# Changing a minibinder against a Rossellomorea marisflavi acetyltransferase

The target is an acetyltransferase from Rossellomorea marisflavi.

Target sequence: MTISILNEHDAEAYQELRLQALQTNPEAFGSTYEREAAFSLSFVQERLTPSEGKFTMGAWVDGDLVGMATFVRETSPKMAHKGNIFGMFVSPDMRGKAVGRSLLEELLQHIKGFDGLEQINLTVVSDNEAAKRLYTSLGFTVFGVEKHGLKFDGCYYDEDWMVLRL

Starting binder sequence: SEEKFERAAEILEKEGDEPAEAYIAQLDAELGPASVAFAEALIEKIDEYRAAGDERSAATLERFLKLWIIHERFADGRQ

Co-folded model of the target and the binder:
């Protein structure tokens, strides 16, 4: 298993896994399959291109992209001590928490080089106990629960807000 | 789209990133579903400037595009 920061050349592999994520776990994401399936390759390439405070970490097994997570730093001067993890997904075919853990460990190691970064936020569906155990094991703690955080297909999903202090 | 690209460049050059971010939020709200098509037209305009040798104009709009991409991730993401 190889873990690396994705770039514009990984756009096709990224988009394939992202669309799978949106179909497999639509309740885990604010975006939709229908919206993102219409993206051009150029737009996906821009989404992936690392920039100051933004990157996507990918996990590769046998040449296949099987896991991803995105870091985005807050851009407002009053909030630039904060960052967020978005788009966490591991292919269902890749069993065990080792892929997700390895992805997040590498992501967290990379951001240690970011001057002035003090905390990382994420959200997770409140009923996703496996993901919450993973985040807790990495030092994240819950600081809030958003009732009805997402509404999808006639159902409501509460979301836990979690923070890691660096 | 040409008017919006010119406005974006003016804001970045004269006012900086924070006013440009505010303009992006305004455009995204105004455009709604057409926001992705706008971003794609912006990519094409950047390529056009580079092909013409106008690297300053291309770099300015590329900075605007980078801010736009960050904005879309926050507007779209709860994971």
């Amino acid at each position: 298993m190889t873990i690396s920061i994705l770039n514009e050349h990984d756009a096709e592999a990224y988009q394939e896994l992202r669309l799978q994520a949106l179909q497999t776990n639509p309740e885990a994401f604010g975006s939709t399959y229908e919206r993102e399936a219409a993206f051009s390759l150029s737009f996906v390439q821009e989404r992936l291109t690392p920039s100051e405070g933004k990157f996507t970490m990918g996990a590769w097994v046998d040449g296949d992209l099987v896991g991803m997570a995105t870091f985005v730093r807050e851009t407002s001067p009053k909030m630039a001590h904060k960052g967020n993890i978005f788009g966490m997904f591991v292919s269902p075919d890749m069993r065990g928490k080792a892929v997700g853990r390895s992805l997040l460990e590498e992501l967290l190691q990379h951001i240690k080089g970011f001057d002035g970064l003090e905390q990382i936020n994420l959200t997770v569906v409140s009923d996703n106990e496996a993901a919450k155990r993973l985040y807790t094991s990495l030092g994240f703690t819950v600081f809030g629960v958003e009732k009805h955080g997402l509404k999808f297909d006639g159902c409501y999903y509460d979301e836990d807000w979690m923070v890691l202090r660096l | 789209s040409e008017e919006k690209f010119e406005r974006a460049a003016e804001i970045l050059e004269k006012e900086g990133d924070e006013p440009a971010e505010a303009y992006i939020a305004q455009l995204d709200a105004e455009l709604g579903p057409a926001s992705v098509a706008f971003a794609e037209a912006l990519i094409e305009k950047i390529d056009e400037y580079r092909a013409a040798g106008d690297e300053r104009s291309a770099a300015t709009l590329e900075r605007f595009l980078k801010l736009w991409i960050i904005h879309e991730r926050f507007a779209d993401g709860r994971q």

All structures and binding effects described here are computed, and none has been measured.

1. In the starting binder, our first running best, Glu40 on helix 3 hydrogen bonds to both the backbone and side chain of target Ser40. Is Glu40Arg an upgrade? No, it is a large predicted downgrade. The binder no longer takes up a reliable pose, probably because arginine cannot accept hydrogen bonds as glutamate does.

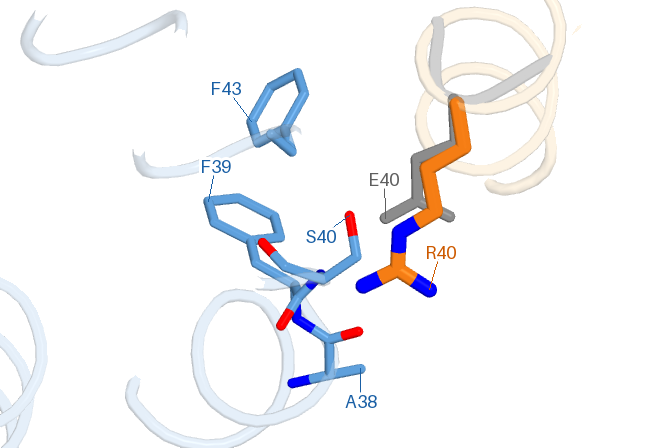
Glu40Arg laid onto the earlier pose near target Ala38, Phe39, Ser40 and Phe43, with the old side chain gray, the new one orange and the target's residues blue. Dashes in these pictures mark polar contacts in a single prediction; a bond that most other predictions lack is treated as absent in the text.

2. Binder Ile69, on helix 4, nestles against target Phe43, Glu46, Arg47 and Lys54. Does Ile69Gln leave binding intact? No, it severely impairs predicted binding, and the pose becomes uncertain. An aromatic ring and the carbon stems of charged residues can form a greasy surface, which likely suits isoleucine better than a polar amide.

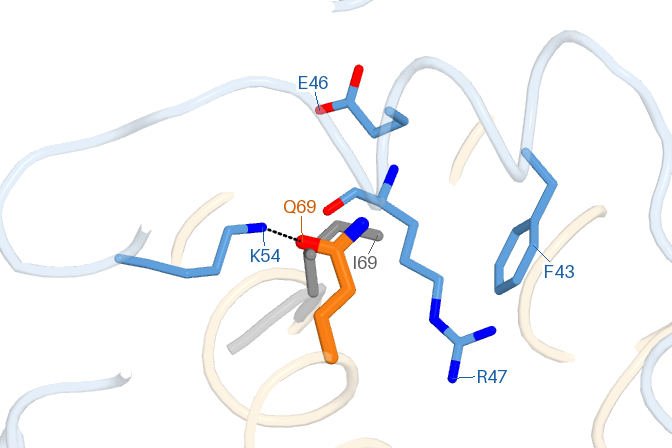
Ile69Gln with target Phe43, Glu46, Arg47 and Lys54.

3. Ile43, on binder helix 3, rests against target Ser42 and Glu46. How does Ile43Arg rate as a change? Very harmful, according to the prediction. No dependable pose emerges. Arginine could in principle pair with the glutamate, but a compact nonpolar side chain seems to fit here better.

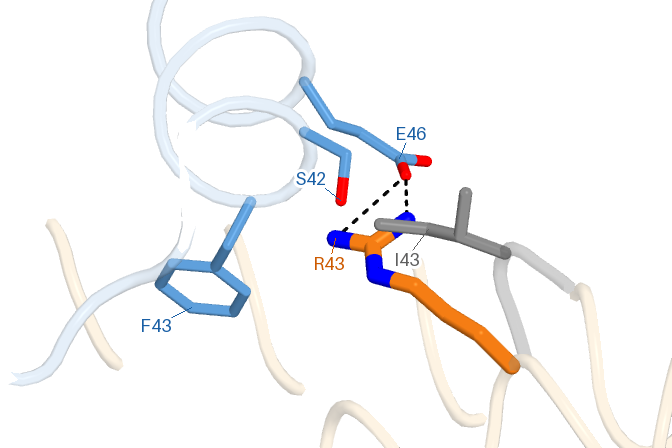
Ile43Arg with target Ser42, Phe43 and Glu46.

4. Leu65, on binder helix 4, touches target Glu46. Does Leu65Ile make the binder stick better? No, predicted binding gets worse, and the binder's placement is unclear. Isoleucine is the same size but branches closer to the backbone, so shape may be the problem.

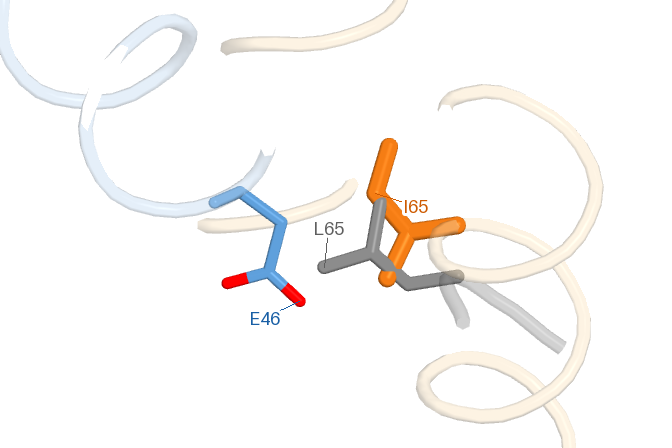
Leu65Ile beside target Glu46.

5. Gly77, at the end of binder helix 4, only grazes target Phe86. Is Gly77Leu an upgrade over the running best? No, it is a computed downgrade, with no trustworthy pose to inspect. There may be too little room for leucine, or the chain may need glycine's flexibility as it leaves the helix.

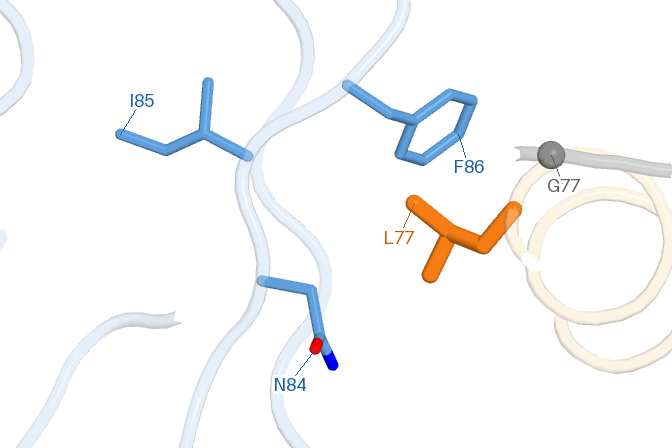
Gly77Leu with target Asn84, Ile85 and Phe86.

6. On helix 4, binder Glu72 forms salt bridges with target Arg35 and Arg47, while binder Phe74 lies against target Val72, Arg73, Glu74, Asn84 and Phe86. In the binder's tail, Gln79 hydrogen bonds to the backbone of target Gly87. Do Glu72Trp, Phe74Gln and Gln79Trp together leave binding intact? No, predicted binding falls sharply, without a settled pose. Lost charge pairing, lost aromatic packing and added bulk could each contribute.

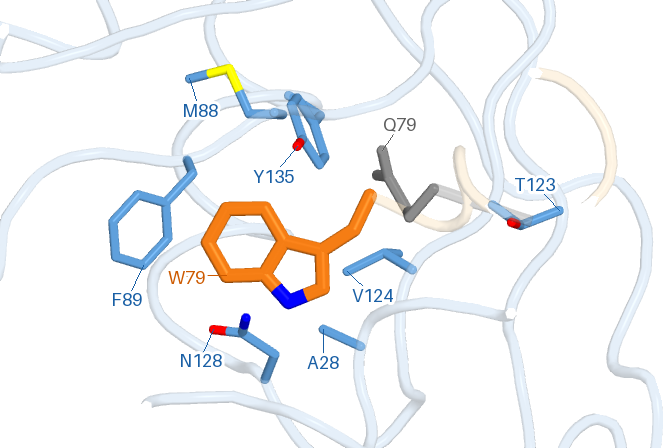
Gln79Trp with target Ala28, Met88, Phe89, Thr123, Val124, Asn128 and Tyr135.

7. Besides pairing with those two arginines, binder Glu72 touches target Phe43. How does Glu72Trp rate alone? It is predicted to be very harmful, and the pose is again unresolved. The likely cause is a bulky neutral ring where the arginines favor an acid. This change could account for the previous result, though that does not clear the other two.

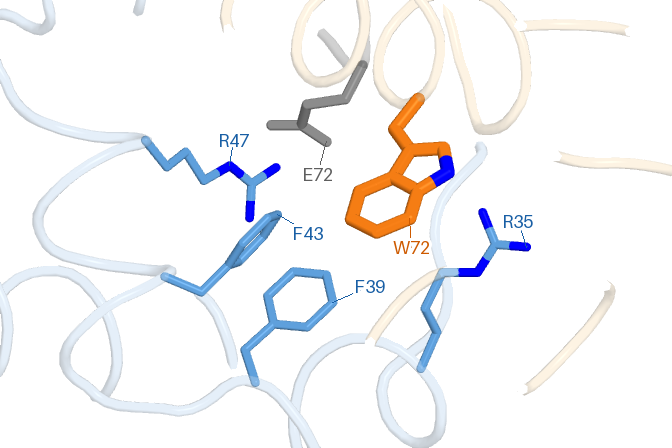
Glu72Trp with target Arg35, Phe39, Phe43 and Arg47.

8. Over on helix 2, binder Glu18 leans on target Pro77. Does Glu18Ile give a tighter hold? No, modelled binding is far worse, and the binder cannot be placed with confidence. That one contact does not explain so large a loss.

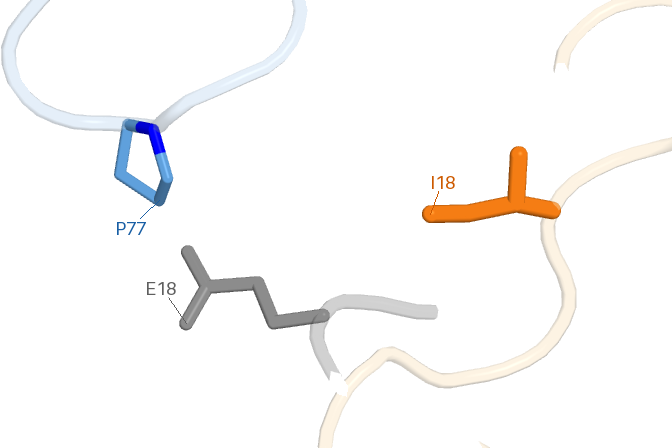
Glu18Ile laid onto the earlier pose beside target Pro77.

9. Arg78, in the binder's tail, forms salt bridges with target Glu146 and Glu159, and its backbone hydrogen bonds to target Thr123. Is Arg78His an upgrade? No, it is a sideways move in the prediction, so the starting binder remains the running best. Histidine still touches Glu159 but gives up those polar links, suggesting that they add little net strength.

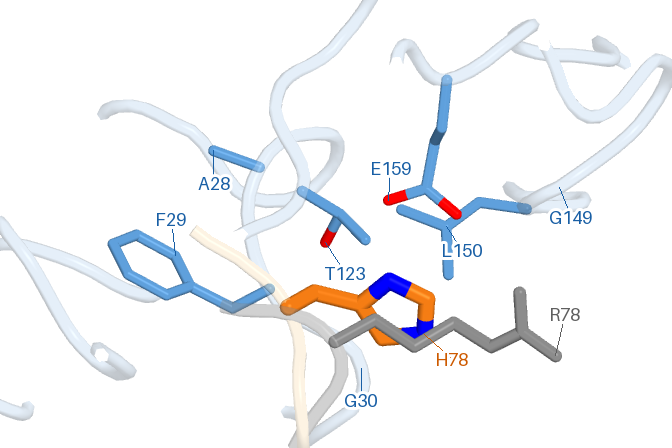
Arg78His with target Ala28, Phe29, Gly30, Thr123, Gly149, Leu150 and Glu159.

10. On binder helix 4, Trp68 has no lasting target contact, whereas Asp76 pairs with target Arg18, Arg35 and Arg47 and hydrogen bonds to target Ser31. The tail's Gln79 bonds to target Gly87. Does binding survive Trp68Tyr, Asp76Arg and Gln79Val intact? No, it is predicted to weaken, and no clear pose results. Placing a positive charge among arginines is a plausible cause, but this design cannot separate the three changes.

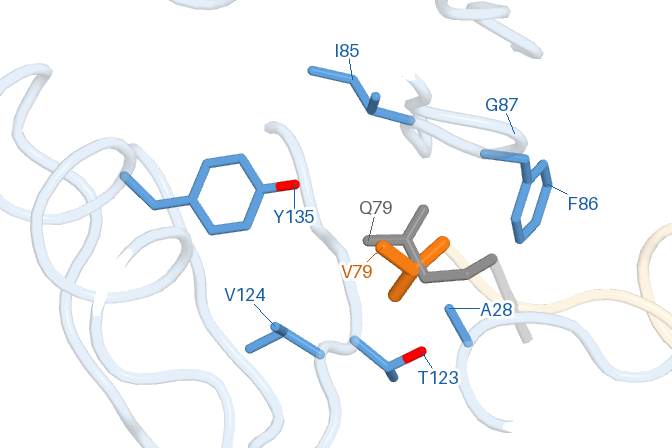
Gln79Val with target Ala28, Ile85, Phe86, Gly87, Thr123, Val124 and Tyr135.

11. Glu62, on binder helix 4, makes no consistent contact with the target. How does Glu62His rate? Beneficial, by the computation, and this design becomes the running best. His62 hydrogen bonds to target Glu46, and binder Ile43 gains contact with target Phe43. A hydrogen bond donor probably makes a better neighbor for Glu46 than another negative charge.

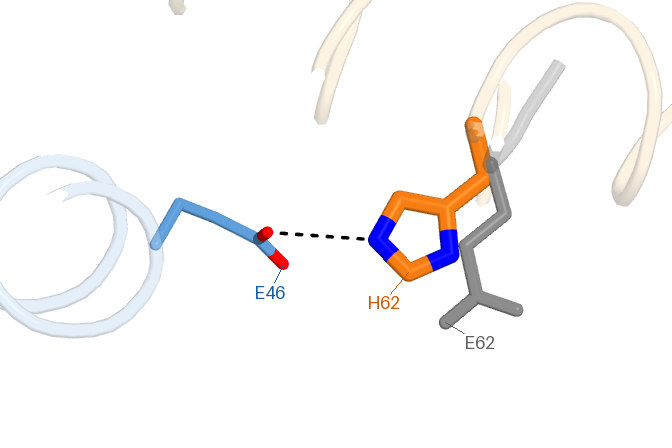
Glu62His beside target Glu46.

12. With His62 carried forward, binder Glu40 still hydrogen bonds to target Ser40. Does Glu40Lys make the binder stick better? No, it makes predicted binding much worse and leaves the pose in doubt. Like arginine, lysine reverses the charge and offers no acceptor, which may explain their similar results.

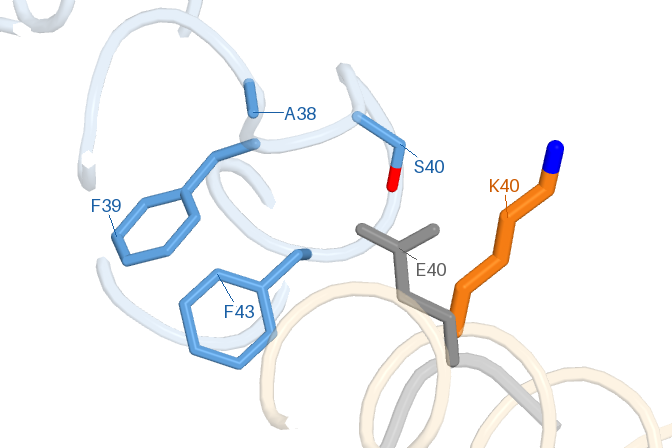
Glu40Lys with target Ala38, Phe39, Ser40 and Phe43.

13. Glu40Tyr replaces the same binder glutamate, the partner of target Ser40, with an uncharged aromatic. Is it an upgrade over the running best? No, it is a steep computed downgrade, with no convincing pose. Positive charge therefore seems not to be the whole problem here: a hydroxyl on a bulky ring is apparently no substitute for the carboxylate either.

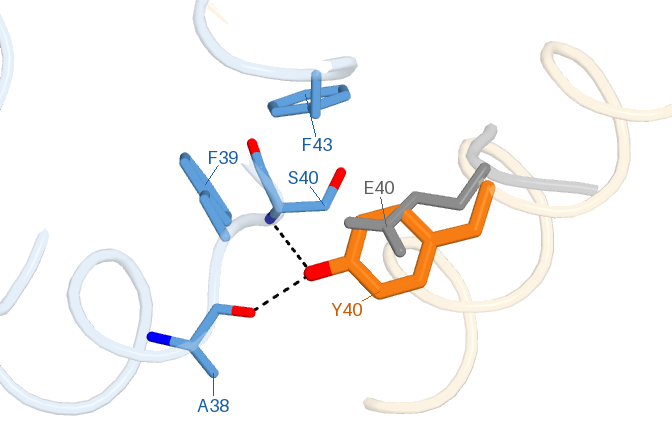
Glu40Tyr with target Ala38, Phe39, Ser40 and Phe43.

14. Binder Glu72 bridges target Arg35 and Arg47. Does shortening it with Glu72Asp leave binding intact? Yes, predicted binding is essentially untouched, and the running best stays as it is. Aspartate keeps both salt bridges, while binder Arg78 picks one up with target Glu146. Set beside the tryptophan result, this suggests that having an acid matters more than its exact length.

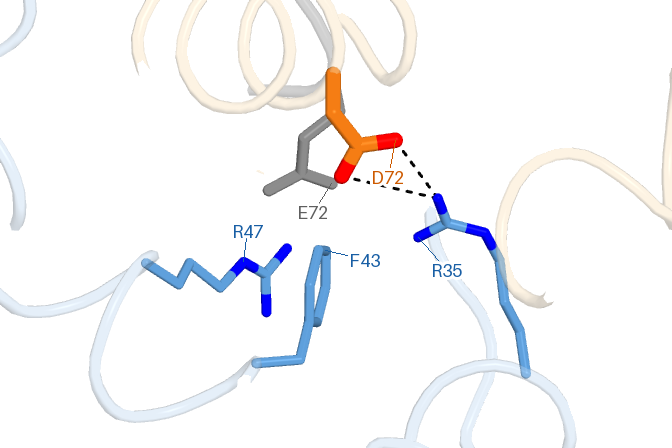
Glu72Asp with target Arg35, Phe43 and Arg47.

15. In the running best, Ala39 on helix 3 touches target Phe43, Glu72 pairs with target Arg35 and Arg47, and the Arg78 backbone bonds to target Thr123. How do Ala39Leu, Glu72Asp and Arg78His rate together? They are predicted to be beneficial, and all three join the running best. Leu39 sits against Phe43, Asp72 keeps both bridges despite lying near target Glu36, and His78 meets target Phe86 and Trp161. Elsewhere, binder Val36 reaches target Ala38, binder Leu65 reaches target Phe43, and binder Arg73 hydrogen bonds to target Tyr14, while binder Asp76 loses its bridge to Arg35. Fuller packing by leucine is a tempting explanation, since the other two changes are about neutral separately, but Ala39Leu is never tested alone and the credit belongs to the combination.

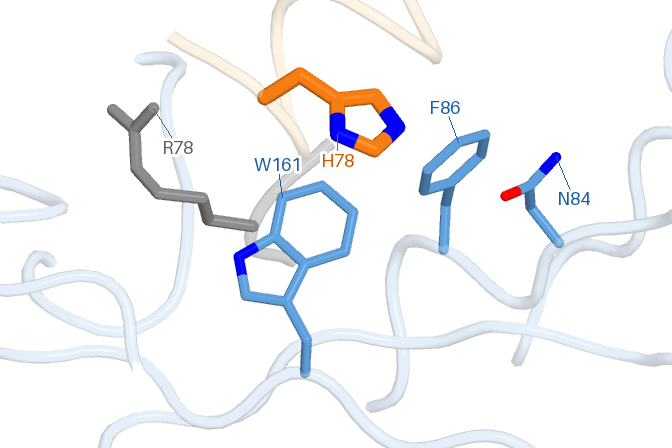
Arg78His with target Asn84, Phe86 and Trp161, with the old binder laid onto the new pose.

16. Binder Glu40 continues to lie against target Ser40 and hydrogen bond to it. Does Glu40Val improve the grip? No, computed binding is far worse. Valine only brushes Ser40 and makes neither hydrogen bond. Binder Asp72 is no longer close to the like charge of target Glu36, but any relief seems too small to make up for the missing bonds.

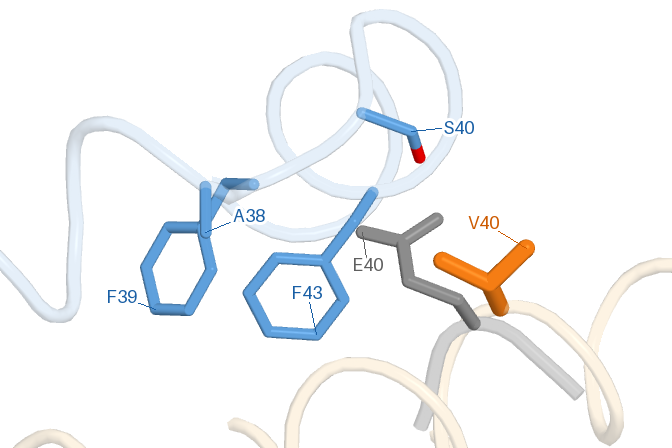
Glu40Val with target Ala38, Phe39, Ser40 and Phe43.

17. Arg73, on binder helix 4, hydrogen bonds to target Tyr14 and Thr70 and presses against target Arg47, Thr70, Val72 and Phe86, with its charge near target Arg18 and Arg47. Is Arg73Ile an upgrade? Yes, it is a predicted upgrade and becomes the running best. Ile73 fits against target Lys54, Thr70, Val72 and Phe86. Its predecessor's hydrogen bonds are gone, binder Ile69 loses target Lys54, binder Gly77 loses a backbone bond to target Thr123, and binder Asp76 comes near target Glu36. Removing repulsion while keeping nonpolar packing probably outweighs these costs.

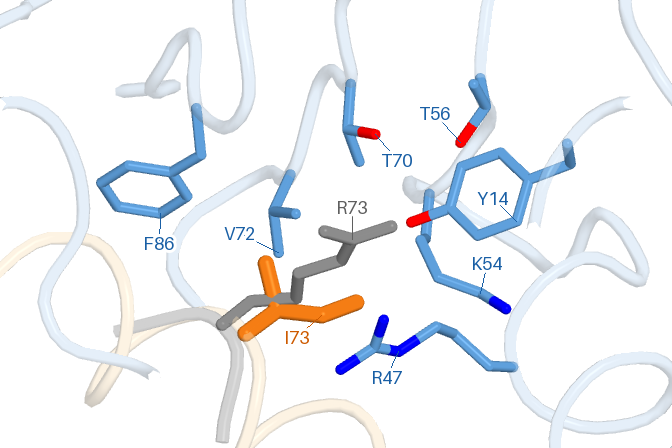
Arg73Ile with target Tyr14, Arg47, Lys54, Thr56, Thr70, Val72 and Phe86.

18. Val36, on binder helix 3, contacts target Ala38 and Phe39. Does Val36Thr leave binding intact? No, it impairs modelled binding, so valine stays. Threonine keeps the contact with Phe39 but loses Ala38. The two side chains have similar shapes, so trading a methyl for a hydroxyl on this nonpolar patch is the likely cost.

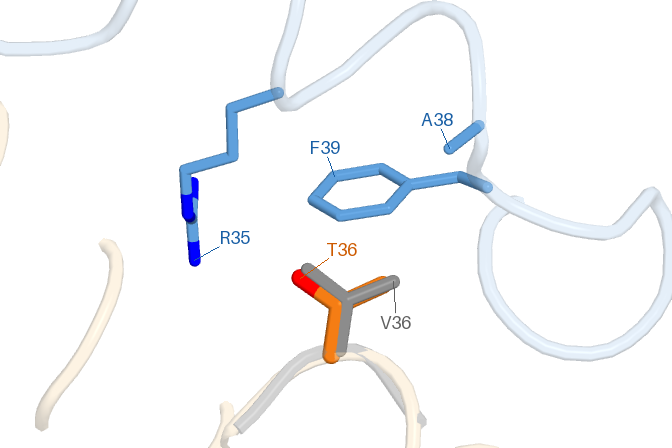
Val36Thr with target Arg35, Ala38 and Phe39.

The best overall is design 17, which carries Ala39Leu, Glu62His, Glu72Asp, Arg73Ile and Arg78His. It is predicted to bind far better than the starting binder, with a confidently modelled interface.

Final binder sequence: SEEKFERAAEILEKEGDEPAEAYIAQLDAELGPASVAFLEALIEKIDEYRAAGDERSAATLHRFLKLWIIHDIFADGHQ

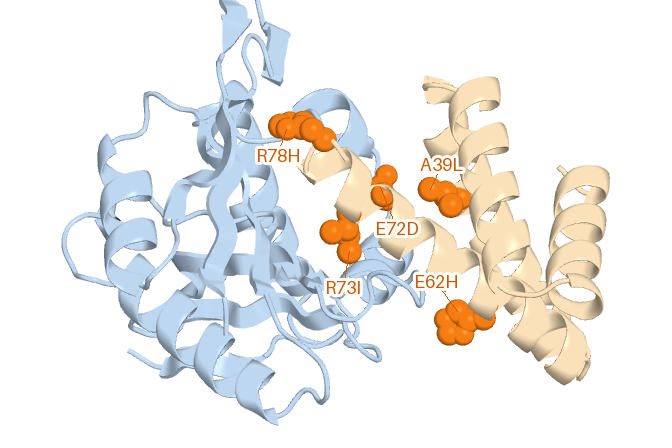
The whole final complex, with the target pale blue, the binder pale orange and the side chains that differ from the start as orange spheres.

So what does this target want from a binder? The predictions favor nonpolar side chains along the target's surface from Ala38 to Arg47. Binder Val36 covers target Ala38 and Phe39, while binder Leu39, Ile43, Leu65 and Ile69 gather around target Phe43. On the target's strands, binder Ile73 and Phe74 cover target Val72 and Phe86, with isoleucine preferred to arginine at binder position 73.

They also favor a few well-placed polar groups on the binder. Glutamate at 40, facing target Ser40, far outperforms all four replacements, and histidine at 62 gives target Glu46 a partner. Either acid serves at 72, facing target Arg35 and Arg47. Binder Asp76 pairs with target Arg18 and looks worth keeping, although it is never changed alone. Position 78 accepts arginine or histidine.

The predictions argue against making binder positions 36, 43 and 69 polar, putting bulky residues at 72 or 77, and bringing positive charge near the target's arginines. They also disfavor isoleucine in place of binder Glu18 or Leu65, so a nonpolar side chain still has to suit its particular site.